# Substitutions in a minibinder against a Pseudomonas adhesin

The starting design is a 70-residue minibinder modelled with its first strand paired along a strand of its target, an adhesin from Pseudomonas.

Target sequence: MMKIRSLFAATLLASSTAAFAAPVPFDLNVKAIVPSATGLAVWDNTGWSTSDLNMAYDHNVKDFKTVGGPLNIKGGTTAVKSYLVFEPKLLDASEVIDMEVKVGGVALKVGPAAAVDVATAAEATGGAIKEVQISAIEPATGYKEGSYAGAVHMMFESAPAAP

Starting binder sequence: MLYVFLFIYLGDDGGTAVRSAFTIEADDPEEALRQVAREYRRLRFPSPRARRRSERELRRFEEYLRELRR

Co-folded model of the target and the binder:
Amino acid sequence: MMKIRSLFAATLLASSTAAFAAPVPFDLNVKAIVPSATGLAVWDNTGWSTSDLNMAYDHNVKDFKTVGGPLNIKGGTTAVKSYLVFEPKLLDASEVIDMEVKVGGVALKVGPAAAVDVATAAEATGGAIKEVQISAIEPATGYKEGSYAGAVHMMFESAPAAP
Amino acid sequence: MLYVFLFIYLGDDGGTAVRSAFTIEADDPEEALRQVAREYRRLRFPSPRARRRSERELRRFEEYLRELRR
């Protein structure tokens, strides 16, 4: 007659250990960015930009929730401008949802010719925290069911300080 | 000019702790973008799903660079 009790005990131990062992993510592509003392630095102190940004659909308002977080901006002695490299899109098969990106309440535009001020010279010199807000733009035909993914490509620029 | 490129990934692909911020010194925005494209190709990702999504975005990025040359 087999001892069934020992099998159940082993099963319980295995399940309890697996439930609590969340690995700390080790990013093999972690890059250390050393800001220039007179140059431009842009970084995320909280880790929101490297987390899973899930634009959850809110059934009460029938729209996606805005995502994003605080972004630190420190430059030399000149204002900081920003732009989107190309149009940000959420994609699922043939379905496309455009996105709007704001930095410090300022909507970014596409292309270097359309760069907009996101920090004044004074703000950049002292260091500023600017909220990044990424929101979906509802298509004219409305949202269609799907699993959407995409990326936002932002460029920040600042002129070097004059000698 | 000094540039910082920031890549922000959107999706539910778990373990996407990849941050792509590069400080770039370039004469103009087109040179800055060419430097970004080179660094973008060197990115490594924590999962195959994150890599596939990034490869799609890299293709969009490279197509944009070709359009700039027209």

Binder residues Leu2, Val4, Leu6, Ile8 and Leu10 form backbone hydrogen bonds along the target segment from Ser158 to Gly150, and their side chains meet a largely hydrophobic surface. The following binder loop runs beside target residues Thr50 to Leu53, while two helices cover target Val85, Phe86 and His153.

All structures and all gains, losses and neutral effects described here are computed rather than measured. Each candidate is made from, and compared with, the current lead, initially the starting design.

## Proline 29 to isoleucine, leucine 43 to valine, glutamate 57 to arginine

This combination is predicted to diminish binding. No reliable pose emerges, so the new contacts are unknown. Originally, binder Pro29 rests on target Pro112, and binder Glu57 on target Ala151 and His153. Reversing the charge at position 57 may be unfavorable, but its effect is not isolated.

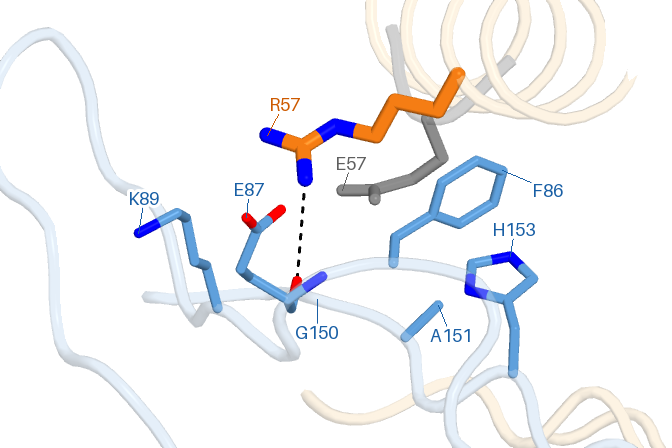
Glutamate 57 to arginine near target Phe86, Lys89 and His153, with the old side chain gray, the new one orange and target residues blue. Here and below, any dashes link polar atoms that lie close in one sampled model; some don't hold up in repeat predictions, and the text doesn't count them.

## Isoleucine 8 to leucine, leucine 10 to glutamate, arginine 53 to isoleucine

These substitutions are expected to hurt binding severely, and the candidate cannot be placed with confidence. Binder Leu10 normally lies among target Leu53, Leu90, Met99 and Ile134. The cost of burying a carboxylate in such nonpolar surroundings is a plausible cause, although the other changes may contribute.

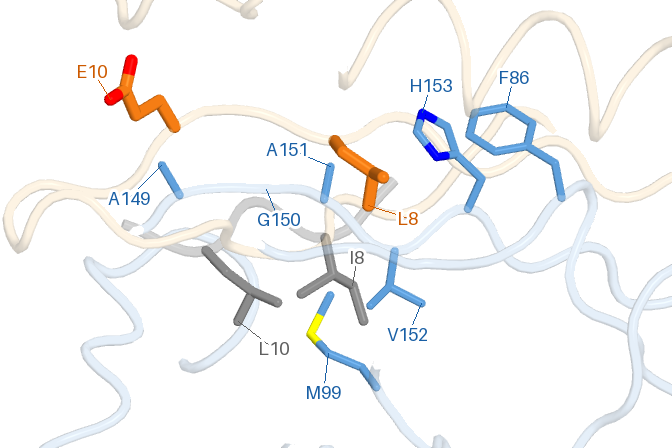
Leucine 10 to glutamate and isoleucine 8 to leucine, overlaid on the earlier pose near target Met99 and Val152.

## Alanine 17 to valine, arginine 60 to leucine

The pair is predicted to boost binding and becomes the current lead. Binder Val17 keeps the backbone hydrogen bond to target Thr50 and, being larger, also packs against it. Binder Leu60 gives up the arginine's contacts with target Phe86, Glu87 and Lys89. The binder also moves, bringing its Tyr9 against target Ala151. Either substitution could account for the gain.

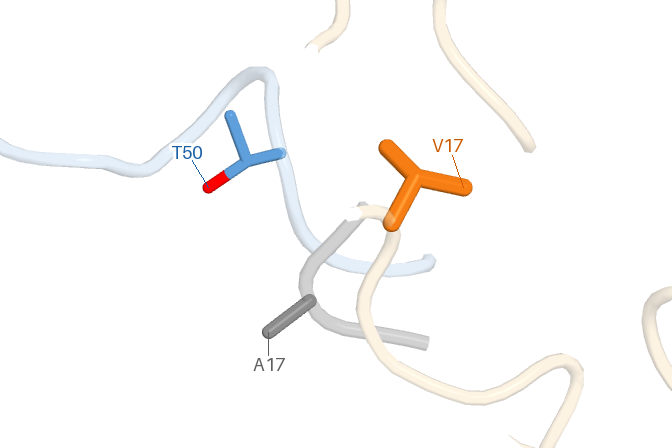
Alanine 17 to valine beside target Thr50, with the old binder overlaid on the new pose.

## Isoleucine 8 to leucine, glutamate 25 to aspartate, glutamate 62 to arginine

Together these are expected to hurt binding. Only position 8 steadily touches the target, where leucine exchanges contact with Ile134 for Ser49. In the altered pose, binder Leu10 loses target Leu90, and binder Gly11 loses its hydrogen bond to target Leu53. Leucine's different branching may seat the strand less well.

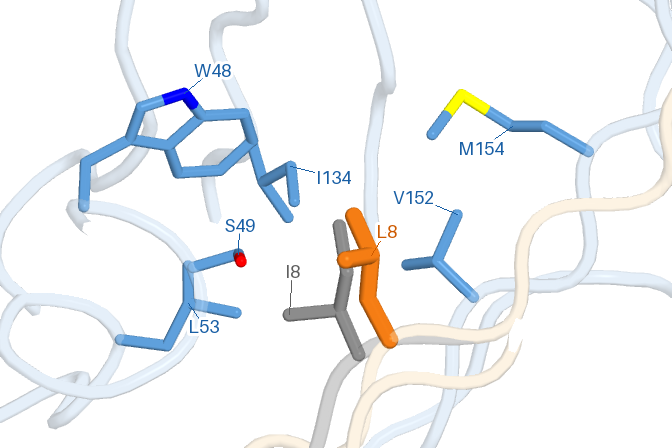
Isoleucine 8 to leucine among target Trp48, Ser49, Leu53 and Ile134.

## Valine 4 to methionine, glutamine 35 to phenylalanine

Diminished binding is predicted for this candidate. Binder Val4 fits against target Leu40 and Val42 and forms a backbone hydrogen bond with target Phe156, whereas methionine only grazes the surface. Position 35 has no stable contact in either form, which suggests that the longer side chain at position 4 fits poorly.

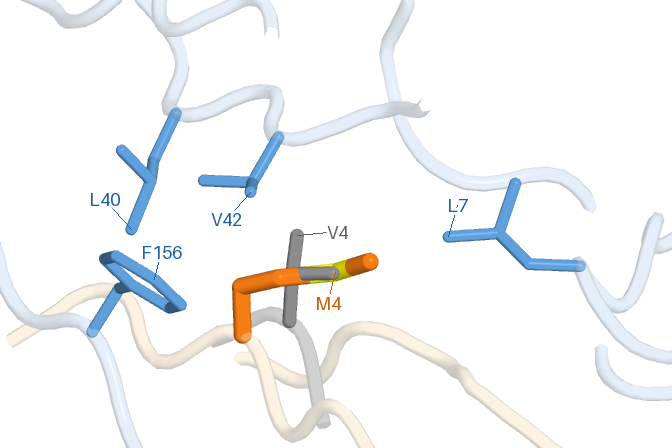
Valine 4 to methionine near target Leu40, Val42 and Phe156.

## Leucine 2 to serine

This substitution is predicted to leave binding about the same, and the current lead stays. Binder Ser2 trades leucine's contact with target Gly39 for one with Leu40 and makes a backbone hydrogen bond to target Ser158. A large hydrophobic side chain appears unnecessary here.

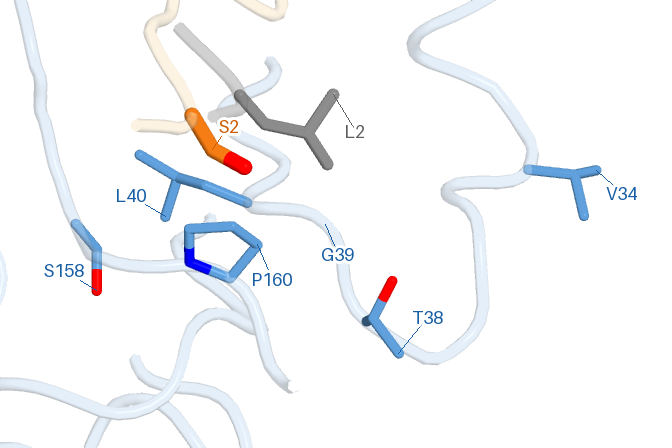
Leucine 2 to serine near target Gly39, Leu40 and Ser158.

## Alanine 37 to serine, arginine 41 to tryptophan

These changes in the first helix are expected to hurt binding. Neither position holds a target contact before or after, so any effect is probably indirect. The binder repositions, separating its Ile8 from target Leu53 and breaking the hydrogen bond between its Ser20 and target Ser49.

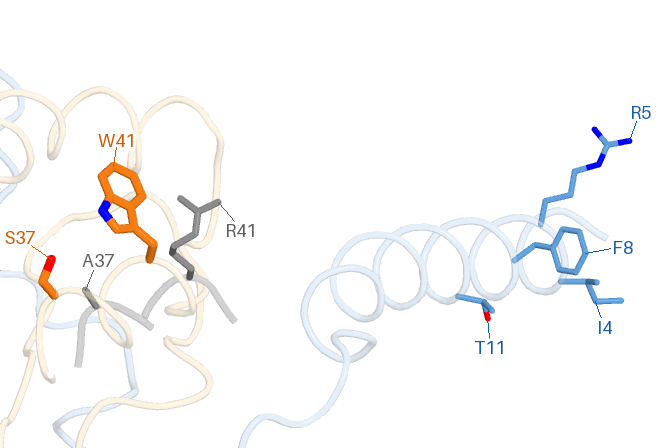
Arginine 41 to tryptophan and alanine 37 to serine, with target Ile4, Arg5, Phe8 and Thr11.

## Valine 4 to leucine, phenylalanine 5 to histidine, serine 20 to asparagine

This set is predicted to diminish binding sharply. Binder Leu4 retains valine's contacts and adds others. Binder His5 hydrogen-bonds to target His153 but lacks phenylalanine's contact with target Val85, and binder Asn20 loses serine's hydrogen bonds to target Ser49. Loop bonds to target Asp52 and Leu53 also disappear. The new contacts apparently fail to offset these losses.

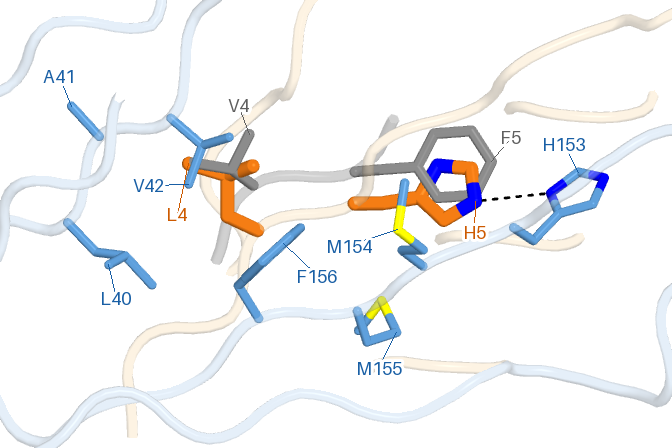
Valine 4 to leucine and phenylalanine 5 to histidine near target Val42, His153 and Phe156.

## Isoleucine 8 to alanine, phenylalanine 61 to leucine, glutamate 62 to arginine

Binding is expected to be badly hurt, and no dependable pose is obtained. In the current lead, Ile8 contacts target Trp48, Leu53, Ile134 and Met154, while binder Phe61 covers target Val85 and Phe86. Shrinking both side chains probably weakens two hydrophobic patches at once.

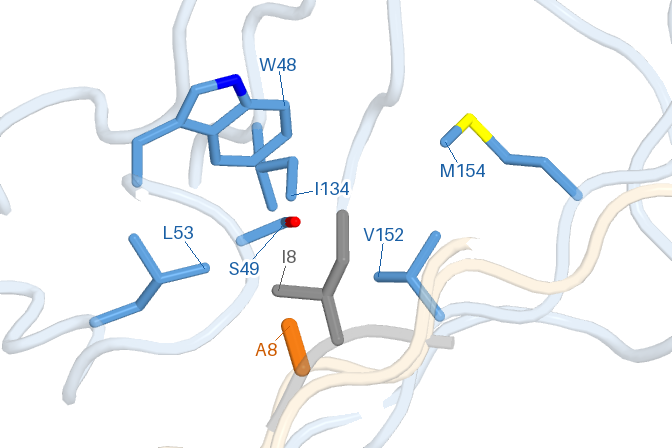
Isoleucine 8 to alanine among target Trp48, Leu53, Ile134 and Met154.

## Valine 4 to leucine

On its own, this substitution is predicted to diminish binding greatly. Leucine keeps the backbone bond to target Phe156 but loses target Leu40, and farther along the displaced strand, binder Ile8 parts from target Leu53 and Ile134. The site seems to prefer compact, β-branched valine, a shape that also favors strand formation.

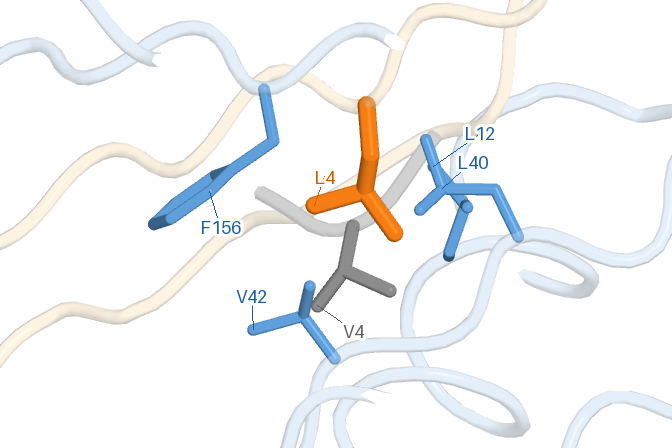
Valine 4 to leucine near target Leu40, Val42 and Phe156.

## Arginine 41 to asparagine

This change is expected to hurt binding. Neither side chain consistently reaches the target, so direct contacts do not explain the result. As in the candidate with tryptophan here, the pose changes and binder Ser20 loses a hydrogen bond to target Ser49.

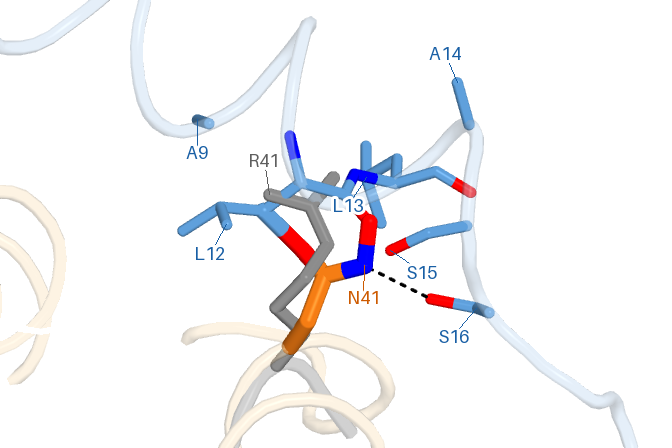
Arginine 41 to asparagine near target Leu12 and Leu13, with the old binder overlaid on the new pose.

## Alanine 37 to arginine, glutamate 62 to aspartate

The predicted effect is neutral, and the pair is not retained. Both positions remain without lasting target contacts. Binder Met1 gains packing on target Glu157 to Ala159 while loop hydrogen bonds to target Ser49 and Asp52 are lost, changes that may roughly cancel.

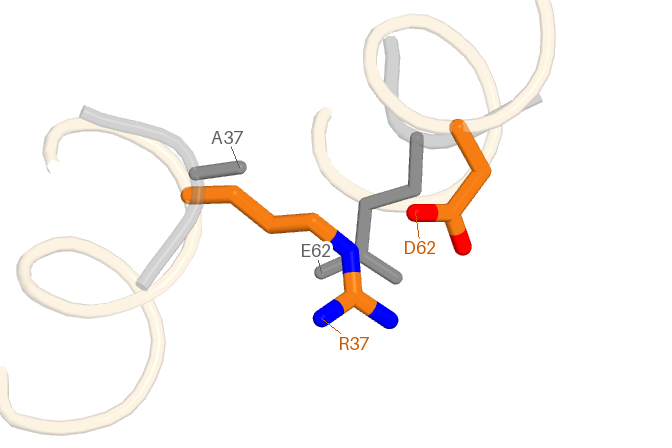
Glutamate 62 to aspartate and alanine 37 to arginine, with the old binder overlaid on the new pose and no target residue close enough to draw.

## Leucine 2 to serine, isoleucine 8 to valine, tyrosine 64 to alanine

This combination is expected to help binding, and all three substitutions enter the current lead. Binder Ser2 again bonds to the backbone of target Ser158. Binder Val8 preserves β-branching and contact with target Trp48 and Leu53, though it no longer reaches Ile134 or Met154. Binder Ala64 drops tyrosine's contact with target Phe86. Because Ser2 alone is neutral, the gain probably involves position 8, position 64 or the combination.

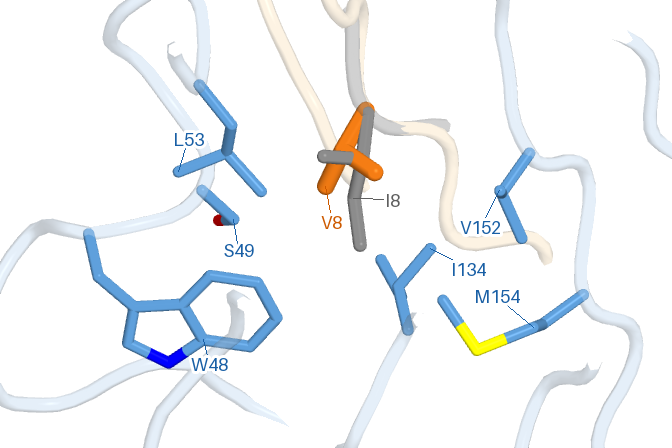
Isoleucine 8 to valine among target Trp48, Ser49, Leu53 and Val152.

## Arginine 49 to valine

Predicted binding is essentially unchanged, and the current lead keeps arginine. Neither residue at this position in the second helix engages the target steadily in this comparison, consistent with a neutral result.

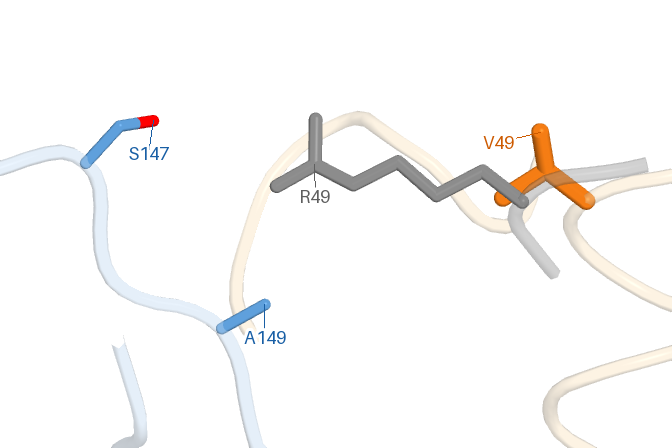
Arginine 49 to valine near target Ser147 and Ala149.

## Leucine 43 to valine

Shortening this loop side chain is predicted to diminish binding. Binder Leu43 only brushes target Leu28, and valine makes no persistent contact. Binder Leu10 also loses target Ala151, but these small differences offer no clear explanation.

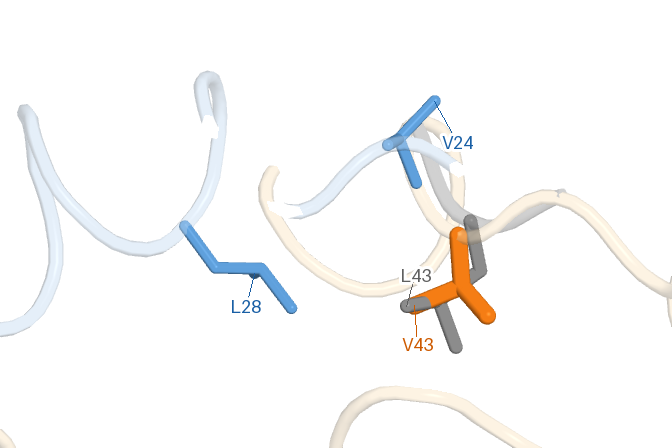
Leucine 43 to valine near target Val24 and Leu28.

## Tyrosine 9 to asparagine

This single substitution is predicted to boost binding strongly and joins the current lead. Binder Asn9 keeps the backbone hydrogen bond to target Leu53 and lies against target Asp52 instead of Ala151. Binder Gly14 and Gly15 regain backbone hydrogen bonds to that aspartate, and binder Asp13 meets target Ala149. A smaller polar side chain may let the loop settle around the target's carboxylate, outweighing losses such as the hydrogen bond from binder Glu57 to target His153.

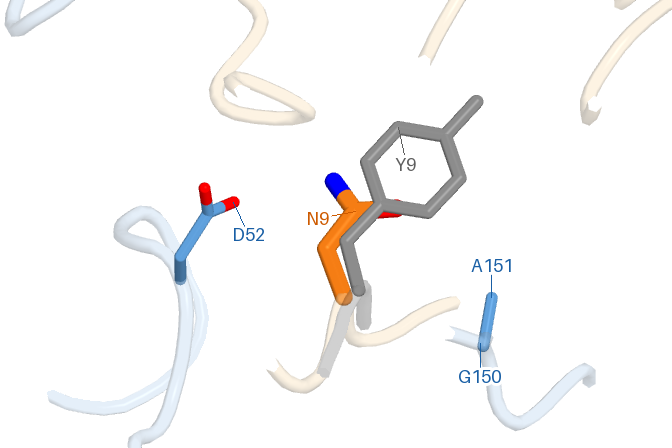
Tyrosine 9 to asparagine near target Asp52, Gly150 and Ala151.

## Leucine 6 to isoleucine, phenylalanine 7 to tyrosine, phenylalanine 61 to leucine

These substitutions are expected to hurt binding substantially. Binder Ile6 and Tyr7 keep the earlier contacts and add target Val42 and Ala151, respectively. Binder Leu61 retains target Phe86 but loses Val85 and His153. Both candidates carrying Leu61 fare poorly, suggesting that the aromatic ring matters, although neither tests it alone.

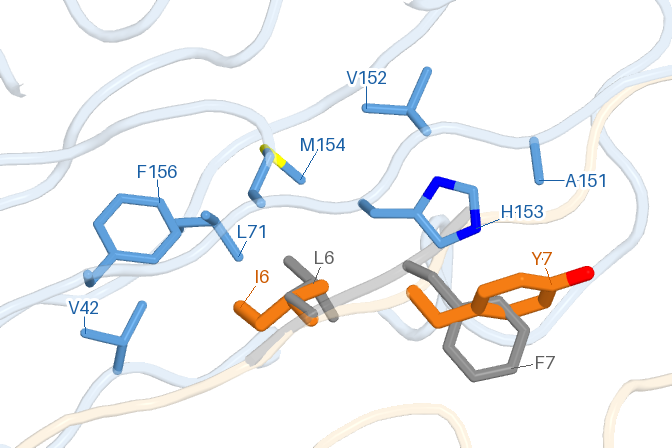
Leucine 6 to isoleucine and phenylalanine 7 to tyrosine near target Val42, Leu71, Ala151 and His153.

## Valine 4 to leucine, threonine 16 to serine

Markedly diminished binding is predicted for this pair. Binder Leu4 loses valine's packing on target Leu40 and Val42 and its backbone bond to target Phe156. Binder Ser16 only skims target Asp52, whereas threonine hydrogen-bonds to it and rests on target Ser51. The result agrees with that of Leu4 alone, and the loosened loop may add to the cost.

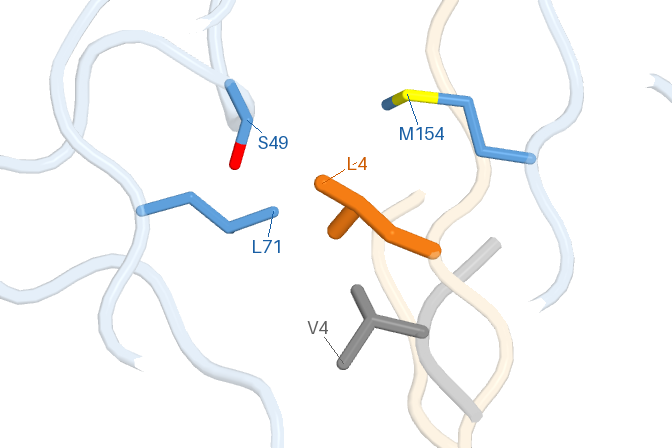
Valine 4 to leucine near target Ser49, Leu71 and Met154, with the old binder overlaid on the new pose.

## The resulting design

The best design overall combines leucine 2 to serine, isoleucine 8 to valine, tyrosine 9 to asparagine, alanine 17 to valine, arginine 60 to leucine and tyrosine 64 to alanine. It is predicted to bind far better than the starting design, and its interface is modelled with confidence. In this model, binder Leu60 does reach target Phe86, and binder Arg49 hydrogen-bonds to the backbone of target Ser147.

Final binder sequence: MSYVFLFVNLGDDGGTVVRSAFTIEADDPEEALRQVAREYRRLRFPSPRARRRSERELRLFEEALRELRR

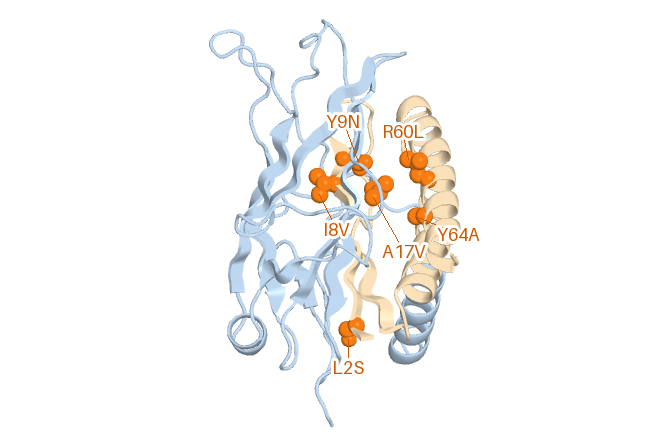
The whole final complex, with the target pale blue, the binder pale orange and side chains that differ from the start as orange spheres.

## What the predictions favor

The predictions favor a binder strand that pairs with target Gly150 to Ser158 and presents closely fitting hydrophobic side chains. Binder Val4 sits against target Leu40 and Val42, binder Leu6 against target Leu71, Met154 and Phe156, and binder Val8 against target Trp48 and Leu53. Binder Leu10 occupies the nonpolar site around target Leu90, Met99 and Ile134, while position 2 tolerates serine.

Near target Asp52, the preference is for small polar groups. Asparagine at binder position 9 gives the clearest single gain, accompanied by hydrogen bonds from binder Gly14 to Thr16. On the helical side, the favored designs keep aromatic Phe61 over target Val85, Phe86 and His153.

The models argue most clearly against enlarging binder Val4. On the weaker evidence of combined substitutions, they also disfavor glutamate at binder position 10, leucine or alanine at position 8, and leucine at position 61. Binder Arg41 and Leu43 are best retained despite having little direct contact. Additional contacts alone do not ensure better predicted binding, which appears to depend more on side chains that let the strand and its adjoining loop sit in place together.